Q: What chemical problem does this site on the toxin HigB-2 pose for a nanobody?

A: It mixes hydrophobic side chains on helices and strands with charges of both signs and a polar loop. A binder has to cover the greasy parts while finding partners for the polar groups it buries.

Q: Here are the sequences, each numbered sequentially rather than by an antibody scheme.

Target: MEFVRFPAFEKSAAGLLSEVDILDLEMHLAVYPHAGDLIPGGRGLRKLRRPAKGRGKRGGARVIYYHVNAQHLILHIVAYAKNEQEDLDRRQLQILAQLVKTEFP

Starting nanobody: EVQLVESGGGLVQAGGSLRLSCAASGSTSNIFDERWYRQAPGKQRELVASIFLGDLTDYVDSVKGRFTISRDNAENTLYLQMNSLKPEDTAVYYCWDRRNNGGSESYWGQGTQVTVSS

In silico complex, binder last:
Amino acid sequence: MEFVRFPAFEKSAAGLLSEVDILDLEMHLAVYPHAGDLIPGGRGLRKLRRPAKGRGKRGGARVIYYHVNAQHLILHIVAYAKNEQEDLDRRQLQILAQLVKTEFP
Amino acid sequence: EVQLVESGGGLVQAGGSLRLSCAASGSTSNIFDERWYRQAPGKQRELVASIFLGDLTDYVDSVKGRFTISRDNAENTLYLQMNSLKPEDTAVYYCWDRRNNGGSESYWGQGTQVTVSS
């Protein structure tokens, strides 16, 4: 299993997920590439909850990723802090899906 | 704490241009989503433009090709360049952002009035 970290992932994960957290996530997805839930309307994007060791909080983080099954490849697209409000909205999901399509048509 | 302050609003003739600024206090390292909204009298507040993840811009159809959202990280300021203004663009304009800190906090500015005369 190979992993690609999109620039959007690296920027959004900064201060939220440590390198140890990301390596642990990658080890988990190497065994269970479909551990994350398919996002309705996400065109194959998956969402996985992970422990977050970001800025002074032990709250959960959400990681959006895509599994390219034919290439044994996982694309880390974005990470964001869990809050009481909704996940990514439909417009944001369409943006991320298009980003995947542009980079991996 | 983050505070957002809009400026650059005013009165302009149709066909004119105006540049709105949204100065933010605090760090830019945790910004997840940034937007301009507007609210005309008697209407609901509506999205105008956004930058998702610092780089992915989007616009509502009514402003595509006329408005440009951008950010200056050195000045910690979000901009909305508005060209070819129409009377229908008359509204109070608000900036908004969401940060990836702790509880994924969001913040609103106080608004700046834009009036486009025919």
């Amino acid at each position: 299993m190979e992993f690609v970290r999109f620039p959007a992932f690296e920027k959004s994960a900064a201060g939220l997920l440590s390198e140890v957290d990301i390596l642990d996530l990658e080890m988990h997805l190497a065994v269970y590439p479909h551990a994350g839930d398919l996002i309705p309307g996400g065109r194959g994007l998956r969402k996985l909850r992970r422990p977050a060791k970001g800025r002074g909080k032990r709250g959960g983080a959400r990681v959006i990723y895509y599994h390219v099954n034919a290439q044994h490849l996982i694309l880390h697209i974005v990470a964001y802090a869990k809050n009481e409000q909704e996940d990514l909205d439909r417009r944001q999901l369409q943006i991320l899906a298009q980003l995947v399509k542009t980079e991996f048509p | 704490e983050v505070q957002l302050v809009e400026s650059g609003g005013g009165l302009v003739q149709a066909g004119g241009s105006l540049r709105l600024s949204c100065a933010a206090s605090g760090s830019t390292s945790n910004i997840f989503d940034e937007r301009w909204y507007r609210q005309a009298p008697g209407k609901q507040r509506e999205l105008v433009a956004s930058i998702f993840l610092g780089d992915l811009t989007d616009y509502v159809d009514s402003v595509k090709g006329r408005f440009t959202i951008s950010r200056d990280n050195a000045e910690n300021t979000l901009y909305l360049q508005m060209n070819s203004l129409k009377p229908e663009d008359t509204a109070v304009y608000y900036c908004w952002d969401r940060r990836n800190n702790g509880g994924s906090e969001s913040y609103w500015g106080q608004g700046t009035q834009v009036t486009v005369s025919s």

What kind of evidence is there?

A: Every structure and outcome here is a computed estimate, not a measurement. Each candidate makes substitutions in the nanobody and is compared with the best design so far.

Q: Is S29T with N30K and N100L an upgrade?

A: No, a large predicted downgrade, with no reliable pose. In CDR1, S29 and N30 only graze the target's K11 and A14. N100, in CDR3, hydrogen-bonds to the target backbone at S12, A79 and A81 and packs against its Y80. Leucine's side chain cannot make those bonds, so N100L is the likeliest culprit, though it is not isolated.

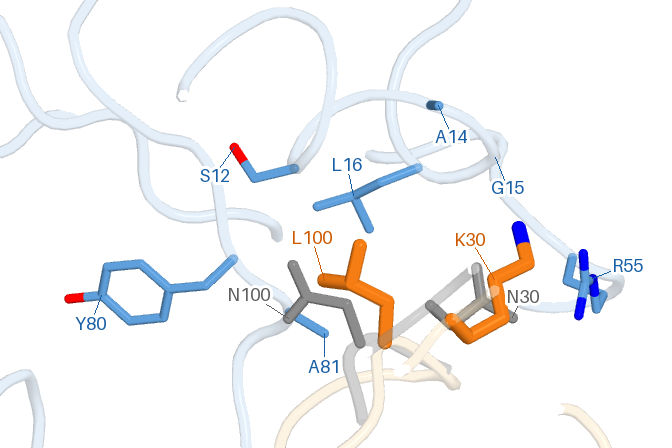
N100L and N30K laid onto the earlier pose near target S12, A14, Y80 and A81, with old side chains gray, new ones orange and target residues blue. Here and below, any dashes link polar atoms that lie close in one sampled model; only those that persist from model to model count as bonds in the text.

Q: Is L53F an upgrade or a downgrade for binding?

A: A steep downgrade in the prediction. L53, in CDR2, rests against the target's A8 and V78, and with phenylalanine no dependable pose emerges. The rigid ring may be too bulky for that space.

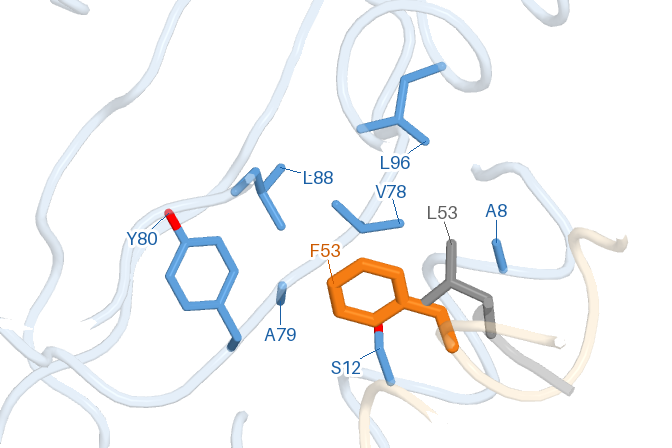
L53F beside target A8, S12 and V78.

Q: Would L53S disrupt binding?

A: Yes, severe disruption is predicted, and the placement is again uncertain. Small, polar serine probably leaves the target's A8 and V78 poorly covered. Together with phenylalanine, this suggests that both size and hydrophobicity matter.

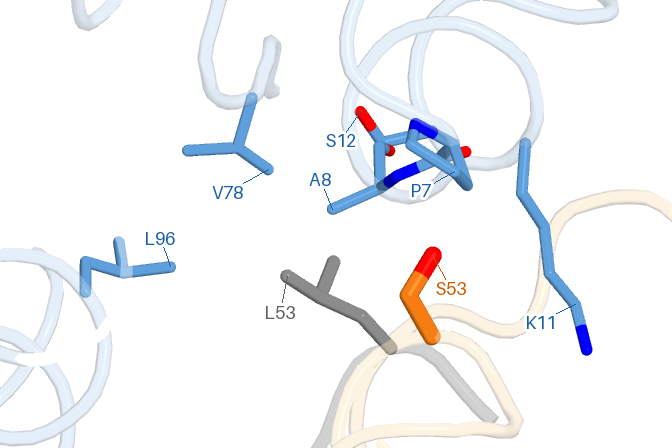
L53S near target A8, K11 and V78.

Q: True or false: F52L with R98P would outperform the best design so far.

A: False, it is expected to underperform. F52, in CDR2, lies against the target's Q92 and L96, whereas leucine meets I95 and L96. R98, in CDR3, skims the target's Y80, A81 and N83, whereas proline skims E84 and Q85. The nanobody shifts, bringing its D33 near the target's like-charged D89, and its N100 loses hold of target S12, A79 and Y80. Either substitution could cause the shift.

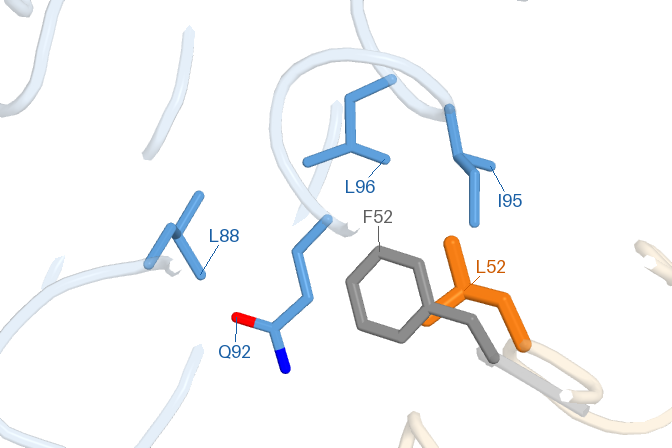
F52L among target Q92, I95 and L96.

Q: Does S50G with L56A and D58E help or hurt?

A: It hurts badly in the model, which finds no convincing pose. In the original CDR2, S50 has no steady contact, L56 covers the target's I95, and D58 forms a salt bridge with the target's R91. Alanine offers less hydrophobic surface, glutamate moves the charge outward and glycine loosens the backbone; any could contribute.

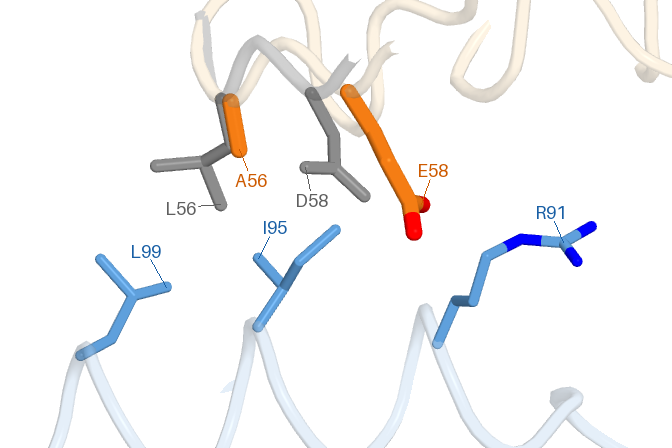
D58E and L56A near target R91, I95 and L99.

Q: Is N100L with G103Y an upgrade?

A: No, a major computed downgrade, without a trustworthy pose. Leucine again removes the amide that bonds to the target backbone, while tyrosine adds bulk where CDR3's G103 just brushes the target's K82 and N83. Suspicion of N100L grows, but it still has company.

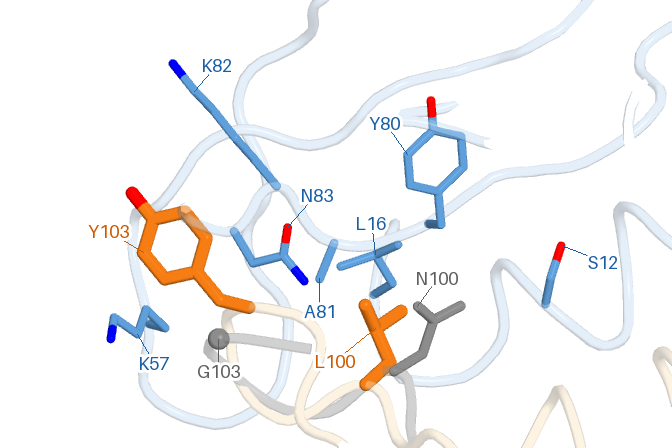
N100L and G103Y laid onto the earlier pose near target S12, Y80, K82 and N83.

Q: Is F32Y with R35H an upgrade or a downgrade?

A: A sharp predicted downgrade, with the docking unresolved. In CDR1, F32 nestles against the target's V78, Y80 and L88, and R35 pairs with the target's D89. A hydroxyl may be costly in that hydrophobic patch, and histidine is shorter than arginine and mostly uncharged.

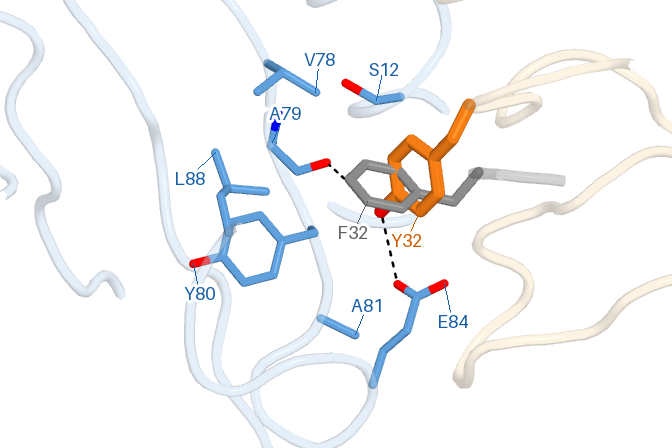
F32Y against target V78, Y80 and L88.

Q: Would F32Y with G103Q disrupt binding?

A: Yes, heavily, according to the model, which cannot settle on a pose. The nanobody keeps R35 this time, which points toward tyrosine fitting poorly against target V78, Y80 and L88. However, glutamine replaces a flexible glycine near target K82 and N83 and could also be responsible.

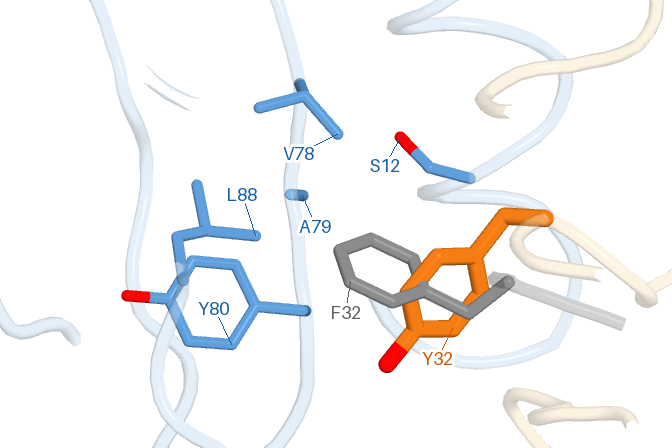
F32Y near target S12, V78, Y80 and L88.

Q: True or false: D33T with G103K would beat the best design so far.

A: False, it is predicted to fall behind, and its pose is doubtful. D33, in CDR1, hydrogen-bonds to the target's Q92, which threonine may not reach. Lysine puts a positive charge where glycine approaches the target's K82. The two effects cannot be separated.

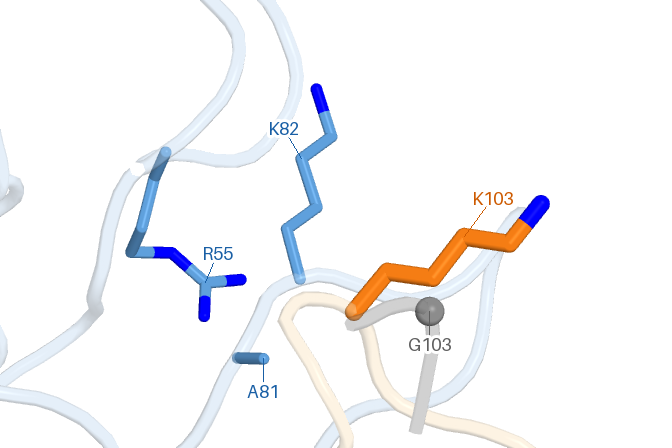
G103K near target R55, A81 and K82.

Q: Does D33E help or hurt?

A: On this design it is predicted to hurt greatly, leaving no credible pose. Glutamate keeps the charge and adds just one methylene. That might upset the hydrogen bond to the target's Q92, but the contacts do not explain so large a drop.

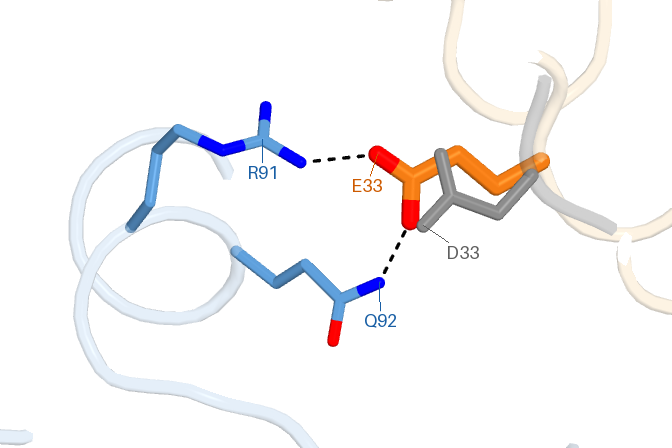
D33E beside target R91 and Q92.

Q: Is R35Y with G103S an upgrade?

A: No, the prediction is a large downgrade with no clear docking. Tyrosine cannot replace arginine's salt bridge to the target's D89. That seems a bigger loss than trading glycine for serine near target K82 and N83, although neither is tested alone.

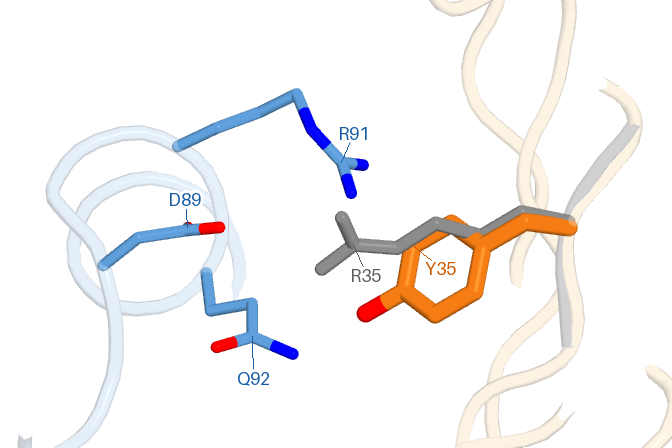
R35Y laid onto the earlier pose near target D89, R91 and Q92.

Q: Is D33Y with R35T an upgrade or a downgrade?

A: A severe modelled downgrade, and the pose is indeterminate. A bulky ring replaces the aspartate bonded to the target's Q92, and threonine gives up the charge paired with the target's D89. Removing both charges probably leaves this polar stretch poorly matched.

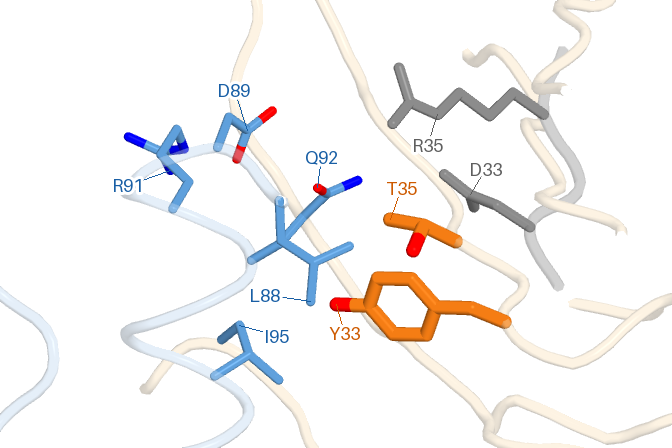
D33Y and R35T near target D89, R91 and Q92.

Q: Would G102E with S104F disrupt binding?

A: No, it enhances predicted binding and becomes the best design so far. In CDR3, G102 hardly reaches the target's K57, whereas glutamate lies against the target's R58 and forms a salt bridge. S104 touches target N83 and bonds to it through the backbone; phenylalanine loses that bond but covers both Y80 and N83. The nanobody's R98 also gains a salt bridge to target E86 and a hydrogen bond to Q92. Added charge pairing and aromatic packing may both contribute, and both substitutions carry forward.

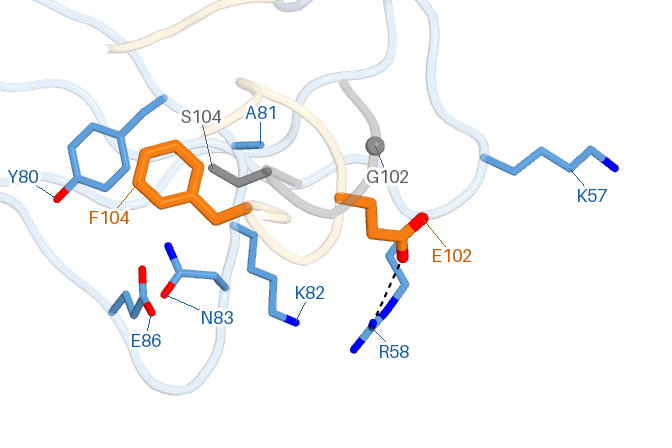
S104F and G102E near target R58, Y80, N83 and E86.

Q: True or false: D33E with F104G would outperform the best design so far.

A: False, the two are expected to tie, so neither substitution is kept. Glutamate retains the bond to target Q92, packs against it and reaches R91 for a salt bridge. Glycine gives up the ring's packing but restores a backbone bond to target N83. Elsewhere, the nanobody loses contacts from F52 to target Q92, D58 to I95 and Y59 to R91. Gains and losses may cancel, and the effect of D33E evidently depends on the rest of the sequence.

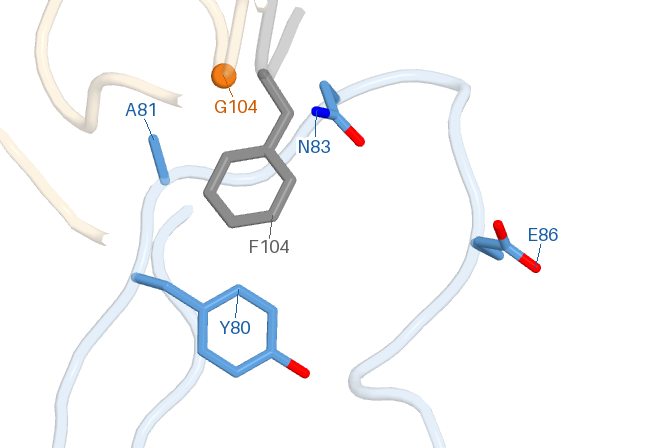
F104G near target Y80, N83 and E86.

Q: Does D33E with L53V and G103D help or hurt?

A: It helps in the prediction, and all three enter the best design so far. E33 again adds a salt bridge to target R91 while holding Q92. L53 by now touches target A8 and S12; valine, smaller but still hydrophobic, meets those and K11. D103 only grazes target N83.

The nanobody's F32 gains contact with target S12, and its S50 bonds to R91. In exchange, its R35 sits near the like-charged target R91, its Y59 loses a backbone bond there, and its R98 releases target E86 and Q92. No single substitution can claim the gain.

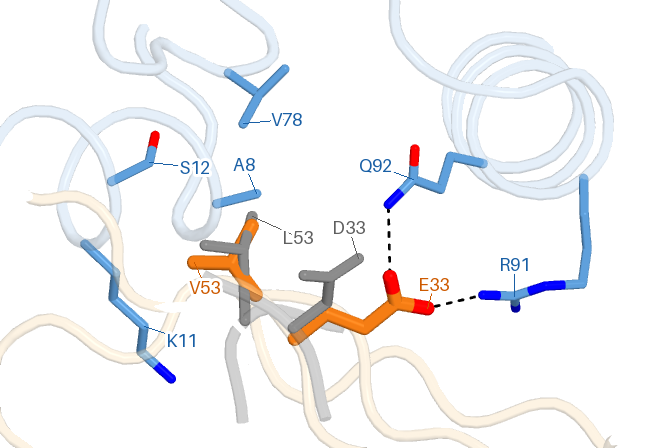
L53V and D33E near target A8, K11, S12, R91 and Q92.

Q: Is E33D with R35Q and D55W an upgrade?

A: No, a deep predicted downgrade with no secure pose. Each changes a salt-bridging residue: E33 pairs with target R91, R35 with D89, and CDR2's D55 with K11. Glutamine would ease the repulsion from target R91, but shortening one charged side chain and neutralizing the others probably costs more.

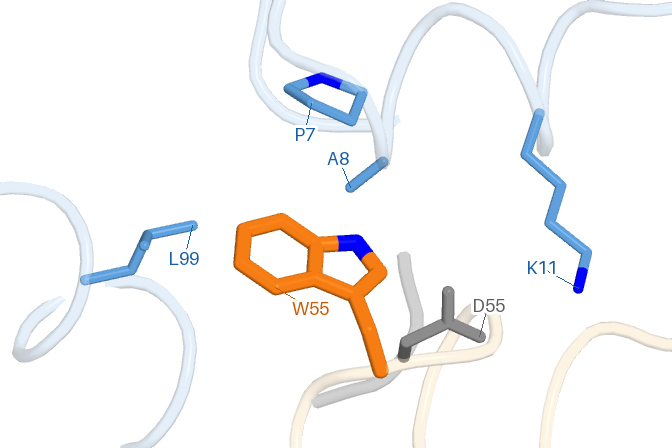
D55W near target P7, A8 and K11.

Q: Is F52R with G54F and N100W an upgrade or a downgrade?

A: A drastic computed downgrade, with the placement in doubt. Arginine puts charge where F52 covers target Q92 and L96. Phenylalanine adds bulk where CDR2's G54 skirts target A8 and K11. Tryptophan is unlikely to reproduce N100's bonds to the target backbone. Any of these might suffice.

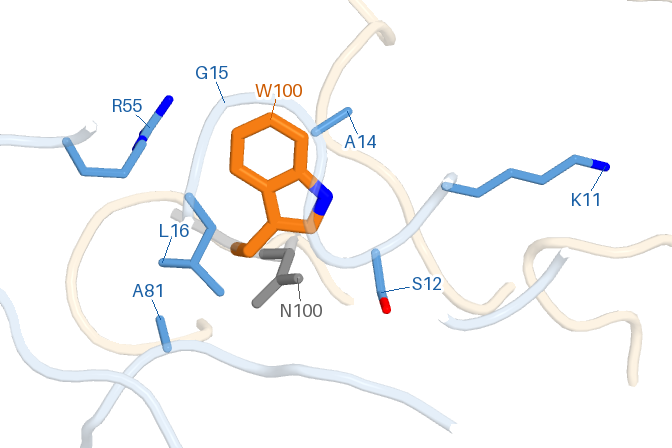
N100W laid onto the earlier pose near target S12, L16 and A81.

Q: Would F104W disrupt binding?

A: No, it strengthens modelled binding and becomes the best design so far. Tryptophan keeps phenylalanine's packing on target Y80 and N83, extends to E86 and D87, and hydrogen-bonds to the backbone of A81. The nanobody's R98 regains its salt bridge with target E86, and its E102 gains a backbone bond to N83. This lone substitution earns the credit, probably because indole offers both a broader face and an NH donor.

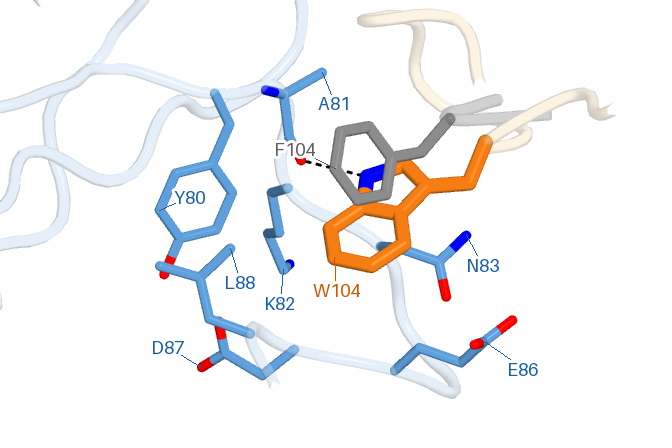
F104W among target Y80, A81, N83, E86 and D87.

Q: True or false: F52Y would outperform the best design so far.

A: False, it is predicted to do far worse and is not kept. The ring still meets target Q92 but trades L96 for I95. The nanobody's E33 and S50 lose their bonds to target R91, and relief of the repulsion between its R35 and that arginine does not compensate. The hydroxyl seems to reposition the ring and disturb the neighbouring polar network.

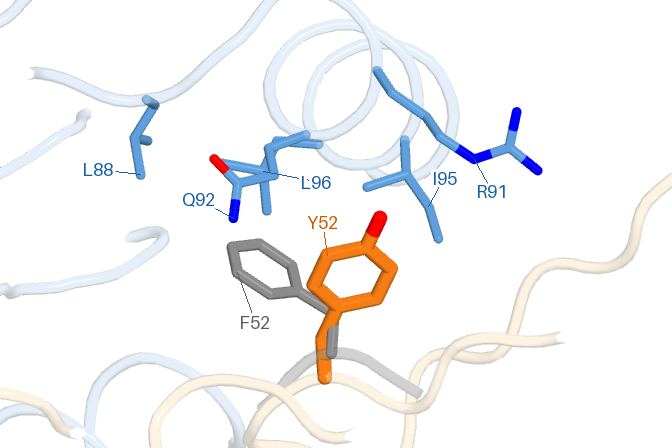
F52Y among target R91, Q92, I95 and L96.

Q: Which design is best overall?

A: The F104W candidate, which has a confidently modelled interface and is predicted to bind far better than the start. It carries D33E, L53V, G102E, G103D and S104W.

Final nanobody: EVQLVESGGGLVQAGGSLRLSCAASGSTSNIFEERWYRQAPGKQRELVASIFVGDLTDYVDSVKGRFTISRDNAENTLYLQMNSLKPEDTAVYYCWDRRNNEDWESYWGQGTQVTVSS

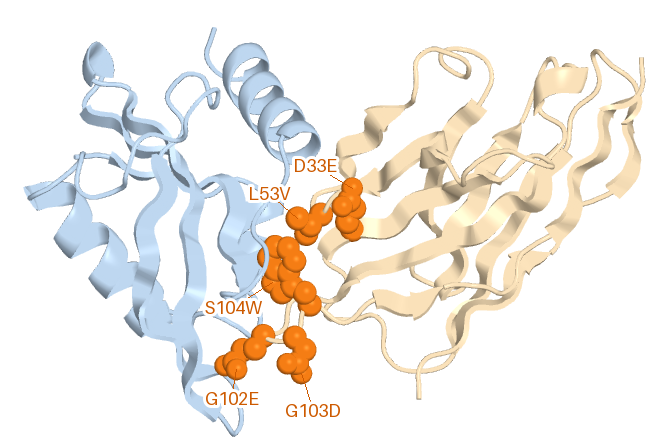
The whole final complex, with the target pale blue, the binder pale orange and side chains that differ from the start as orange spheres.

Q: What does this target want from a binder?

A: The predictions favor a snug hydrophobic core: binder F32 against target V78, Y80 and L88, F52 against Q92 and L96, L56 against I95 and L99, and a modest aliphatic residue at 53.

Around it, they favor matched charges: binder E33 and D58 for target R91, R35 for D89, D55 for K11 and R98 for E86. Glutamate at 33 is conditional, faring well only alongside other changes. In CDR3, they favor N100 bonding to the target backbone and W104 spreading over target Y80 and the adjoining loop.

They argue most directly against tyrosine at binder position 52 and phenylalanine or serine at 53. Tyrosine at 32 and replacing R35 or N100 also look unfavorable, though that evidence comes only from combined substitutions.